Engineer: The target is a bacterial polymerase nucleotidyl transferase domain-containing protein, possibly just one domain of it: MSVRVGFTKFRQQMLEQELKGIEDMLPNLGVEQVILTGDMVSGDYSPDSRIDLIVVHKTDLCFGRRADFFSWHLDSIVAVDTQVYTPEEFETCRESLPALKMACETGRVIFNA

The starting binder is a nanobody, numbered sequentially along its chain: QVQLVESGGGLVQAGGSLRLSCAASGFTVSDRIMGWYRQAPGKEREFVAAISSRLGNTYYADSVKGRFTISRDNAKNTVYLQMNSLKPEDTAVYYCAVAKGKYFSYDESDYYWGQGTQVTVSS

A model of the two together, with the target as the first chain:
Amino acid sequence: MSVRVGFTKFRQQMLEQELKGIEDMLPNLGVEQVILTGDMVSGDYSPDSRIDLIVVHKTDLCFGRRADFFSWHLDSIVAVDTQVYTPEEFETCRESLPALKMACETGRVIFNA
Amino acid sequence: QVQLVESGGGLVQAGGSLRLSCAASGFTVSDRIMGWYRQAPGKEREFVAAISSRLGNTYYADSVKGRFTISRDNAKNTVYLQMNSLKPEDTAVYYCAVAKGKYFSYDESDYYWGQGTQVTVSS
């Protein structure tokens, strides 16, 4: 009854609060661009919704290691999914990778350096 | 074993202040998400404030933002709730909680809970 609706609304509030905190930190992380995707953009929240970010960041790390930097620095109390691309990867793949194409077409840019 | 012991509750006049303490044992307070919740009679337990693990970022329910402050003292392994500008609607049993996992959860079984401390705000 109202319990499921209450969880979704509370989840949305928590995600919005976390996102505001993340946005405040982004200028200090040395990233080039951050694009919000997923449920927070579509508005289709559920109790399991998370923050989904595409991050453009200069790095020498291999793809599988890049998210650790952000997990450590963001210290979020909600799950944050980060997919990190170098500027070169982002420009080269934005039309060919479905995730990047979708992010460019429907995502919300929350940070530009 | 994880234990949380709240203290500092009591009776206070509206506009007054109280500081709640939560002494933790069995874990380090800076390693876990910790929070304060409250429950008035006949109502569901509701979120009040939380503090994140490593960075100590703080989060507040809208109803208490600007009036309540969560903090911690790692040397004493203790979390606090400073409550200012108290209102009669703040009357509740206040519970300290620690998350078992990395993230916030809606399931009460994902938390360890204290026994609670009563806060009563009179007009």
């Amino acid at each position: 009854m109202s319990v499921r609706v209450g969880f979704t609304k509370f989840r949305q509030q928590m995600l919005e609060q976390e996102l505001k905190g993340i946005e405040d930190m982004l200028p200090n992380l040395g990233v080039e661009q951050v694009i919000l995707t997923g449920d927070m953009v579509s508005g289709d929240y559920s109790p399991d919704s998370r923050i989904d970010l595409i991050v453009v960041h200069k790095t020498d790390l291999c793809f599988g290691r890049r998210a650790d930097f952000f997990s450590w620095h963001l210290d979020s109390i909600v799950a944050v999914d980060t997919q990190v691309y170098t500027p070169e990867e982002f420009e080269t793949c934005r039309e060919s990778l479905p995730a990047l194409k979708m992010a460019c077409e429907t995502g919300r840019v929350i940070f530009n350096a | 074993q994880v234990q949380l012991v709240e203290s500092g509750g009591g009776l206070v006049q509206a506009g007054g202040s109280l500081r709640l303490s939560c002494a933790a044992s069995g874990f380090t307070v800076s390693d876990r998400i910790m929070g304060w919740y409250r429950q008035a009679p006949g109502k569901e337990r509701e979120f009040v404030a939380a503090i994140s693990s490593r960075l100590g970022n703080t989060y507040y329910a809208d109803s208490v933002k600007g009036r309540f402050t969560i903090s911690r003292d790692n040397a004493k392994n203790t979390v606090y709730l400073q409550m200012n500008s108290l209102k009669p609607e703040d009357t509740a049993v206040y519970y300290c909680a620690v998350a078992k996992g990395k993230y916030f959860s809606y399931d009460e079984s994902d938390y360890y809970w204290g026994q609670g401390t009563q806060v009563t705000v009179s007009s």

Analyst: Every structure and effect here comes from comparing computer predictions of the interface, not from measurement.

Engineer: The first candidate pairs S53K with N57S in the binder's CDR2. Ser53 hydrogen-bonds to the target's Asp75, while Asn57 has no steady contact. Does the pair make the modelled association less stable?

Analyst: No, predicted stability is about the same. Lys53 and the binder's Arg54 form salt bridges with Asp75, and Ser57 grazes the target's Gln17 and Glu18. However, the binder's Leu55 loses its hold on Asp75, and Arg54 stops packing against the target's Trp72. Gains and losses may cancel. The starting design remains the parent, the best so far, on which the next candidate is built.

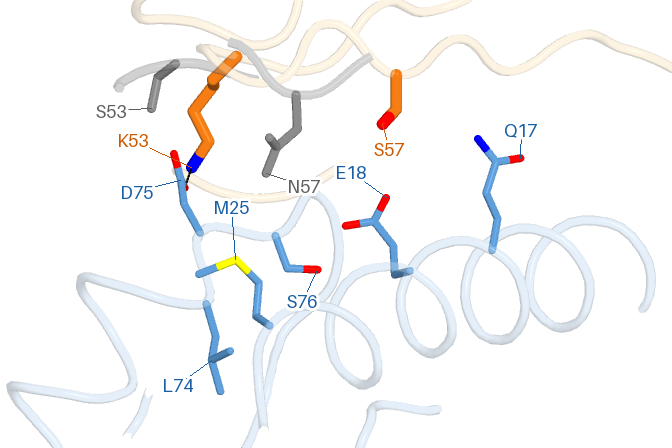
S53K and N57S with target residues including Gln17, Glu18 and Asp75; old side chains are gray, new ones orange and the target's residues blue. Each close-up shows one of several predicted models, with close polar atoms joined by dashes; only those that persist from model to model count as bonds in the text.

Engineer: The binder's Ser52 also hydrogen-bonds to Asp75. With S52D, how would it fare against the parent?

Analyst: Likely worse, so the parent stays. No reliable binding pose emerges, but placing a carboxylate beside the target's Asp75 plausibly causes repulsion.

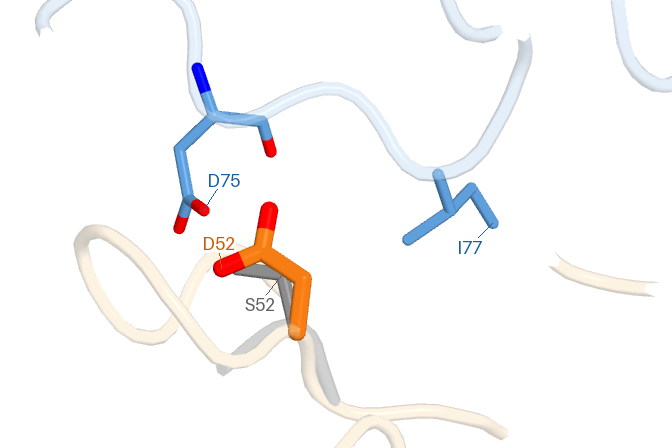
S52D laid onto the parent's pose, with the target's Asp75 and Ile77.

Engineer: Tyr59 in CDR2 rests against the target's Gln17, Glu18 and Ile77, and hydrogen-bonds to Glu18. What is your verdict on Y59W?

Analyst: Unfavourable; predicted binding goes down, and the mutation is dropped. The binder's placement becomes uncertain. Tryptophan is bulkier and lacks the hydroxyl, so it may fit neither the space nor the hydrogen bond.

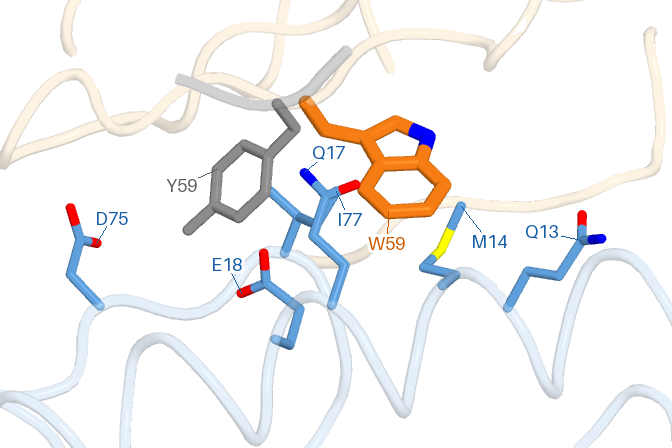
Y59W with target residues including Gln17, Glu18 and Ile77.

Engineer: Ser105 in CDR3 makes no consistent contact with the target. Is the S105N candidate expected to bind less well than the parent?

Analyst: No, better binding is predicted, and this becomes the parent. Asn105 only brushes the target's Phe7, but the pose shifts. In the binder's framework, Phe47 gains packing on the target's Met14, and the Tyr60 backbone bonds to Gln17. Meanwhile the binder's Phe104 and Tyr106 lose contact with Phe10. The benefit may come from this reseating, since Asn105's own contact hardly explains it.

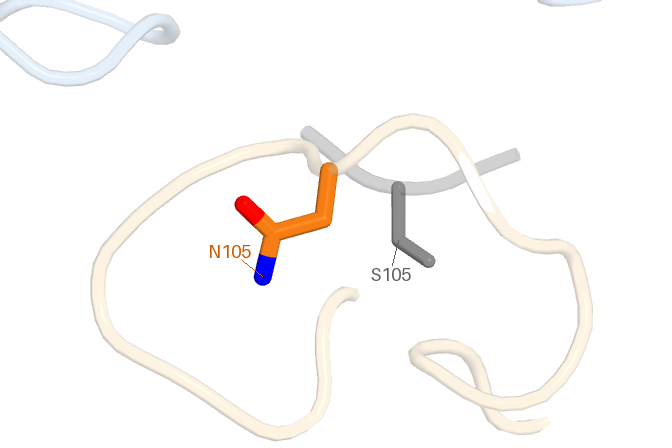
S105N, with no target residue close enough to be drawn.

Engineer: In this parent, the binder's Asn57 lightly touches the target's Leu74 and Asp75. Could N57R boost predicted binding?

Analyst: Yes, a boost is predicted, and Arg57 is carried forward. It forms a salt bridge with the target's Glu18, lies against Met25 and hydrogen-bonds to the Leu74 backbone. Its length and positive charge probably let it reach partners that asparagine cannot.

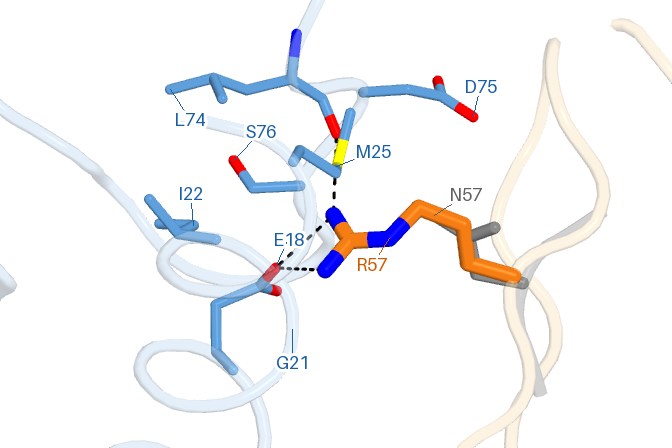
N57R with target residues including Glu18, Met25 and Leu74.

Engineer: The binder's Ser53 still bonds to the target's Asp75. Does S53A destabilise the modelled association?

Analyst: No, computed stability is about the same, and the parent is unchanged. Ala53 only skims Asp75. The serine's hydrogen bond seems to be worth little, perhaps because the binder's Arg54 and Leu55 also engage that residue.

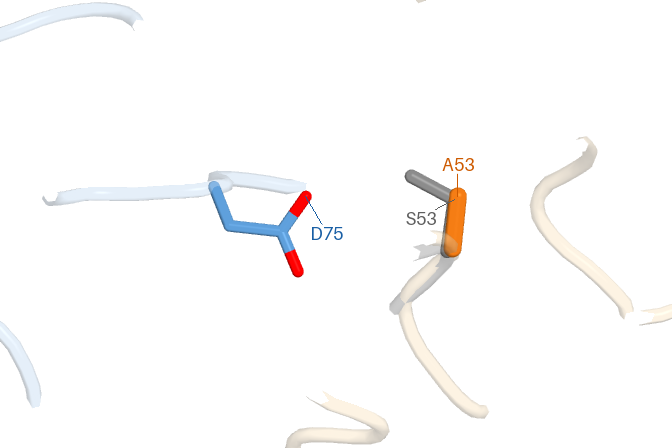
S53A with the target's Asp75.

Engineer: Suppose the binder carries S52G and S53P together, replacing both serines that bond to Asp75. How would it compare with the parent?

Analyst: Likely better, and both mutations are kept. Pro53 and Arg54 now pack against the target's Asp75, and Gly52 just reaches Ile77. The binder's Leu55 takes over from Arg57 against Met25, and its Glu44 gains a salt bridge with the target's Arg4. Glycine permits unusual backbone angles and proline restricts them, so together they may shape the loop to fit. Neither can be credited alone.

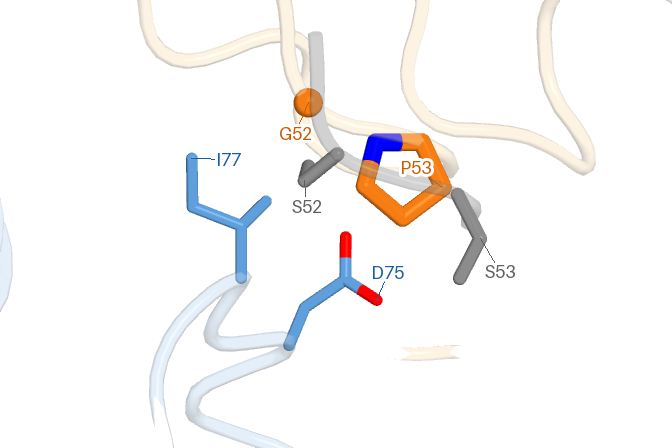
S52G and S53P with the target's Asp75 and Ile77.

Engineer: Phe104 in CDR3 sits against the target's Phe10, Met14 and Ile77, and makes a backbone-to-backbone hydrogen bond with Ile77. How do you rate F104I?

Analyst: Favourable; predicted binding goes up, giving a new parent. Ile104 keeps the same partners and backbone bond, so the contacts alone do not explain the gain. A smaller, branched side chain may settle more comfortably into this hydrophobic patch.

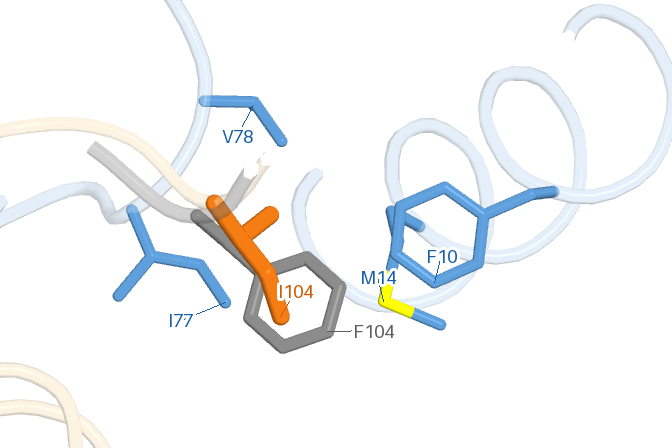
F104I with the target's Phe10, Met14, Ile77 and Val78.

Engineer: Ile104 now holds those contacts with Phe10, Met14 and Ile77. Would you expect I104Y to bind less well?

Analyst: Yes, weaker binding is predicted, so isoleucine stays. Tyr104 retains Met14 and Ile77 and hydrogen-bonds to the backbone of the target's Phe7, but loses its packing on Phe10. New contacts elsewhere, such as the binder's Tyr37 on Phe7, apparently do not compensate. The patch seems to prefer something compact and nonpolar.

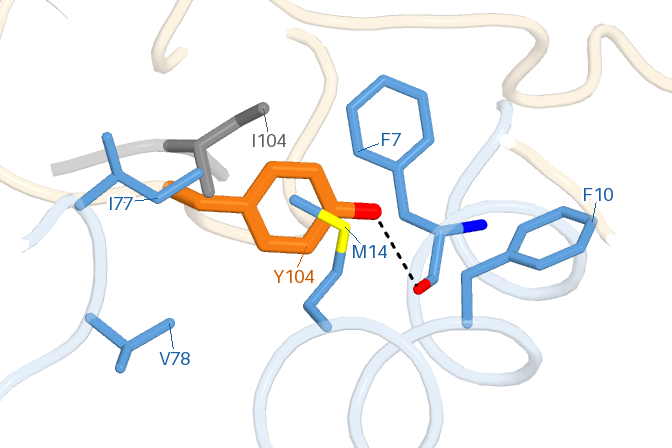
I104Y with target residues including Phe7, Phe10, Met14 and Ile77.

Engineer: Arg54 in CDR2 packs against the target's Trp72 and Asp75, bonds to the Trp72 backbone, and uses its own backbone to bond to Asp75. Could R54S strengthen predicted binding?

Analyst: No, predicted binding falls sharply, and the parent stands. Ser54 makes only glancing contact with Asp75, and the neighbouring Leu55 lets go of both Asp75 and Met25. The long arginine probably anchors this whole stretch of the loop.

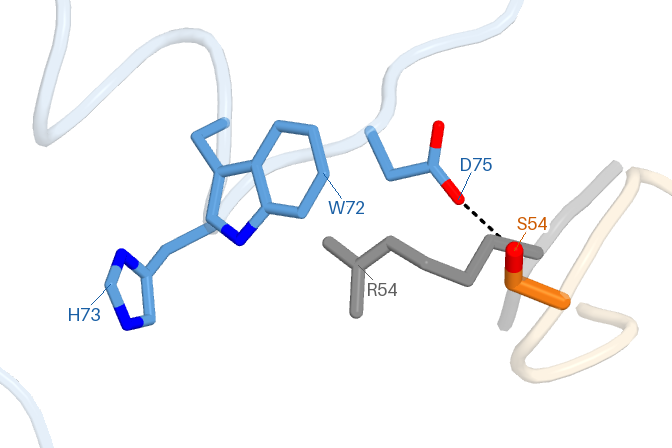
R54S with the target's Trp72, His73 and Asp75.

Engineer: The binder's Arg57 pairs with the target's Glu18 and bonds to the Leu74 backbone. Does R57V make the modelled association less stable?

Analyst: Yes, much less stable in the prediction, so Arg57 remains. Val57 finds no lasting contact, the pose moves, and the binder's Leu55 leaves Met25. Valine is short and uncharged, so this supports the idea that reach and positive charge matter here.

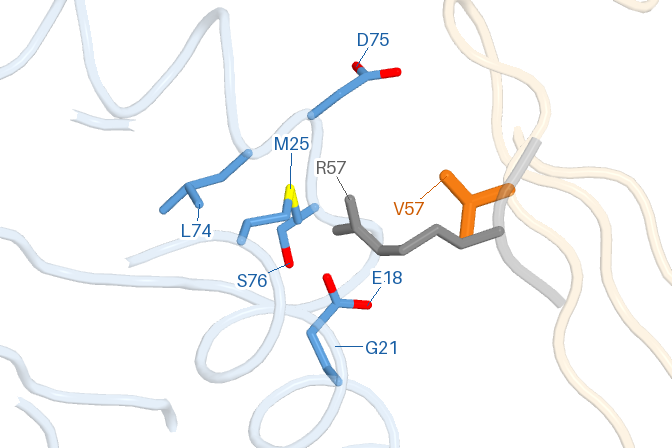
R57V with target residues including Glu18, Met25 and Leu74.

Engineer: The binder's Tyr59 now covers the target's Met14, Gln17, Glu18 and Ile77, still bonding to Glu18. How would Y59Q fare against the parent?

Analyst: Likely far worse, and it is set aside. Gln59 keeps a hydrogen bond to Glu18, adds one to the Met14 backbone, and still touches Met14, Gln17 and Ile77. Yet packing on Glu18 disappears, as does Leu55's contact with Met25. Hydrogen bonds apparently cannot replace the flat ring. Taken with tryptophan, this suggests that tyrosine's particular size and shape matter.

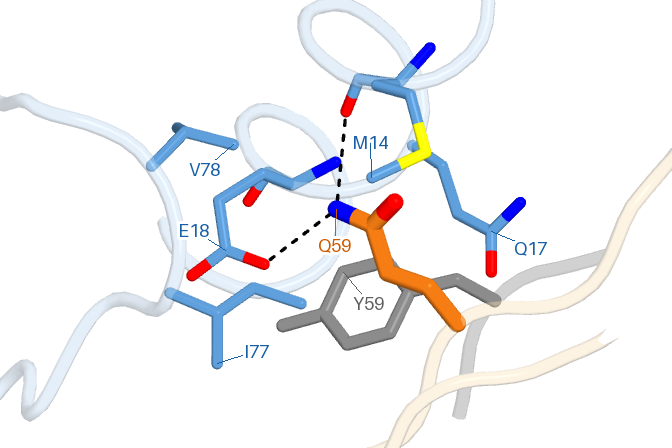
Y59Q with target residues including Met14, Gln17, Glu18 and Ile77.

Engineer: Take R54Y with Y59S. The binder's Arg54 holds the target's Trp72 and Asp75, while Tyr59 spans Met14, Gln17, Glu18 and Ile77. What is the verdict?

Analyst: Strongly unfavourable; predicted binding drops a long way, and neither mutation is kept. There is no trustworthy pose to read contacts from. Both positions already look sensitive, so two anchors may be lost at once, but the blame cannot be divided between them.

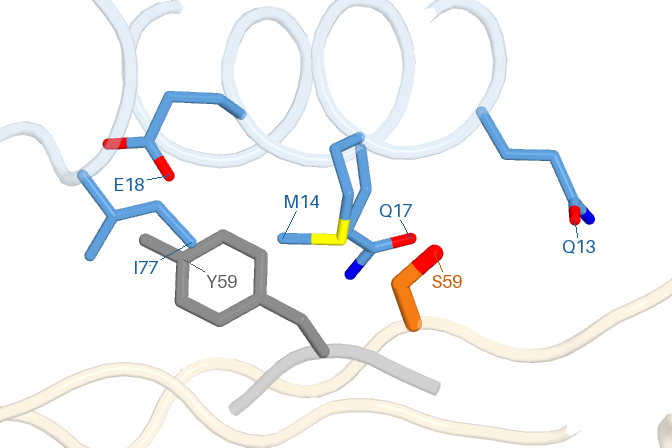
Y59S, one mutation of the pair, with target residues including Met14, Gln17, Glu18 and Ile77.

Engineer: Tyr106 in CDR3 leans on the target's Phe7 and Phe10. Is the Y106N candidate predicted to bind less well than the parent?

Analyst: No, comparable binding is expected, and the parent keeps its tyrosine. Asn106 lies against the same phenylalanines, which suggests that this contact does not need an aromatic ring on the binder's side.

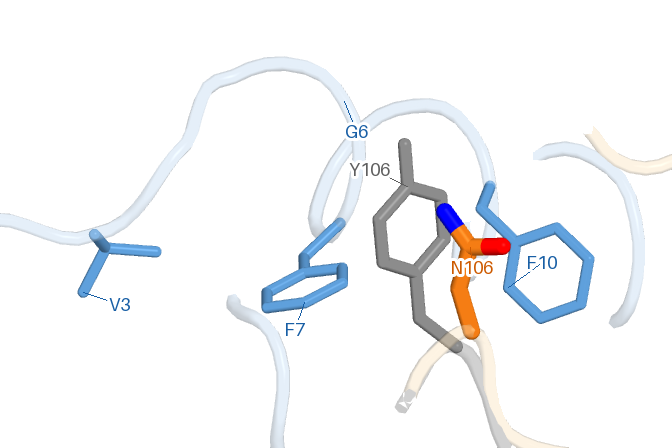
Y106N with the target's Val3, Gly6, Phe7 and Phe10.

Engineer: Back to the binder's Ile104, nestled against the target's Phe10, Met14 and Ile77. Could I104W boost computed binding?

Analyst: No, it is predicted to reduce binding, so Ile104 stays. Trp104 preserves those contacts and the backbone bond, and also reaches the target's Arg11, so lost contacts are not the explanation. With isoleucine outranking phenylalanine, tyrosine and tryptophan, I infer that large rings fit this patch less well.

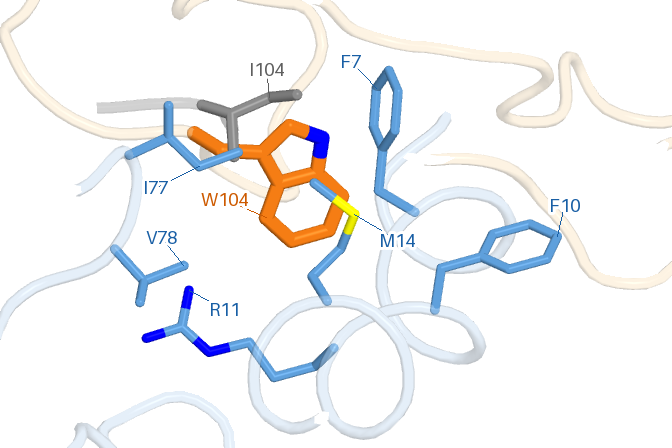
I104W with target residues including Phe10, Arg11, Met14 and Ile77.

Engineer: Lys102 in CDR3 now only grazes the target's Ser71, Ser76 and Ile77. Does K102S make the predicted association less stable?

Analyst: No, modelled stability is about level, and the parent is retained. Ser102 still brushes Ser76 and Ile77. With such faint contact, the lysine's length and charge probably contribute little.

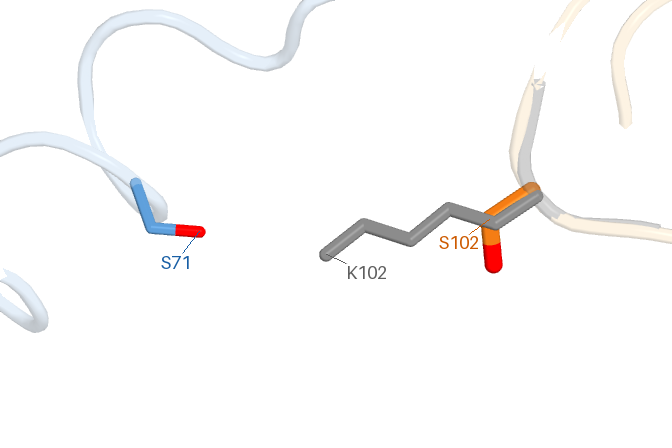
K102S with the target's Ser71.

Engineer: Ile33 in CDR1 packs against the target's Ile77. Were the binder to carry I33L, how would it fare?

Analyst: Likely on par with the parent, which stays as it is. Leu33 makes the same contact, so either of these similarly sized hydrophobic side chains seems to serve.

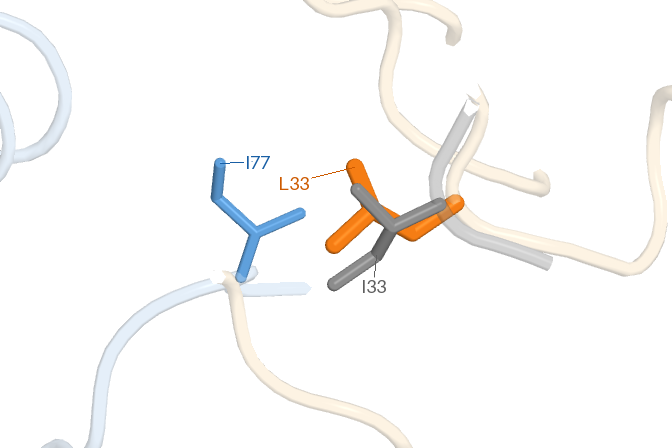
I33L with the target's Ile77.

Engineer: Which design comes out best overall?

Analyst: The one carrying S52G, S53P, N57R, F104I and S105N. It is predicted to bind far better than the starting design, with a confidently modelled interface.

Its sequence is: QVQLVESGGGLVQAGGSLRLSCAASGFTVSDRIMGWYRQAPGKEREFVAAIGPRLGRTYYADSVKGRFTISRDNAKNTVYLQMNSLKPEDTAVYYCAVAKGKYINYDESDYYWGQGTQVTVSS

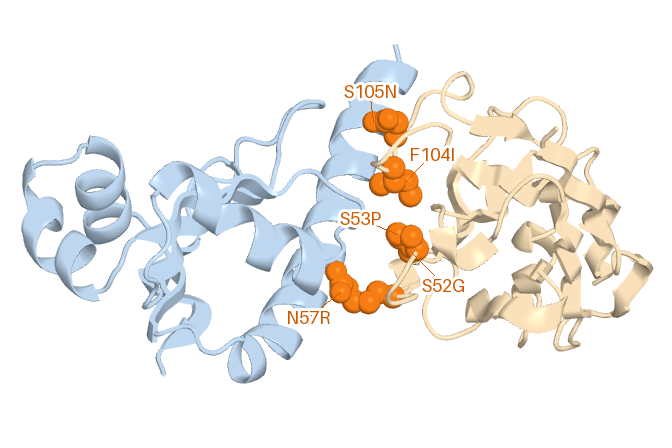
The whole final complex, with the target pale blue, the binder pale orange and side chains that differ from the start shown as orange spheres.

Engineer: What does this target want from a binder?

Analyst: The predictions favour a CDR2 that engages the target's acidic residues and exposed backbone. That means Arg54 at Trp72 and Asp75, Arg57 reaching Glu18 and Leu74, and Tyr59 lying across Met14, Gln17, Glu18 and Ile77. Gly52 and Pro53 are favoured as a pair, with Leu55 resting on the target's Met25 and Asp75.

In CDR3, they favour compact, hydrophobic Ile104 against the target's Phe10, Met14 and Ile77, with its backbone bonded to Ile77. Asn105 appears to help indirectly. The binder's Phe47 and Tyr103 add hydrophobic packing, though neither is varied here, while positions 33, 102 and 106 tolerate the substitutions tried.

They disfavour an acid at binder position 52, short side chains at 54 or 57, the tested replacements for Tyr59, and aromatic rings at 104. Extra hydrogen bonds or contacts do not by themselves improve predicted binding; how well the side chain fits seems to matter more.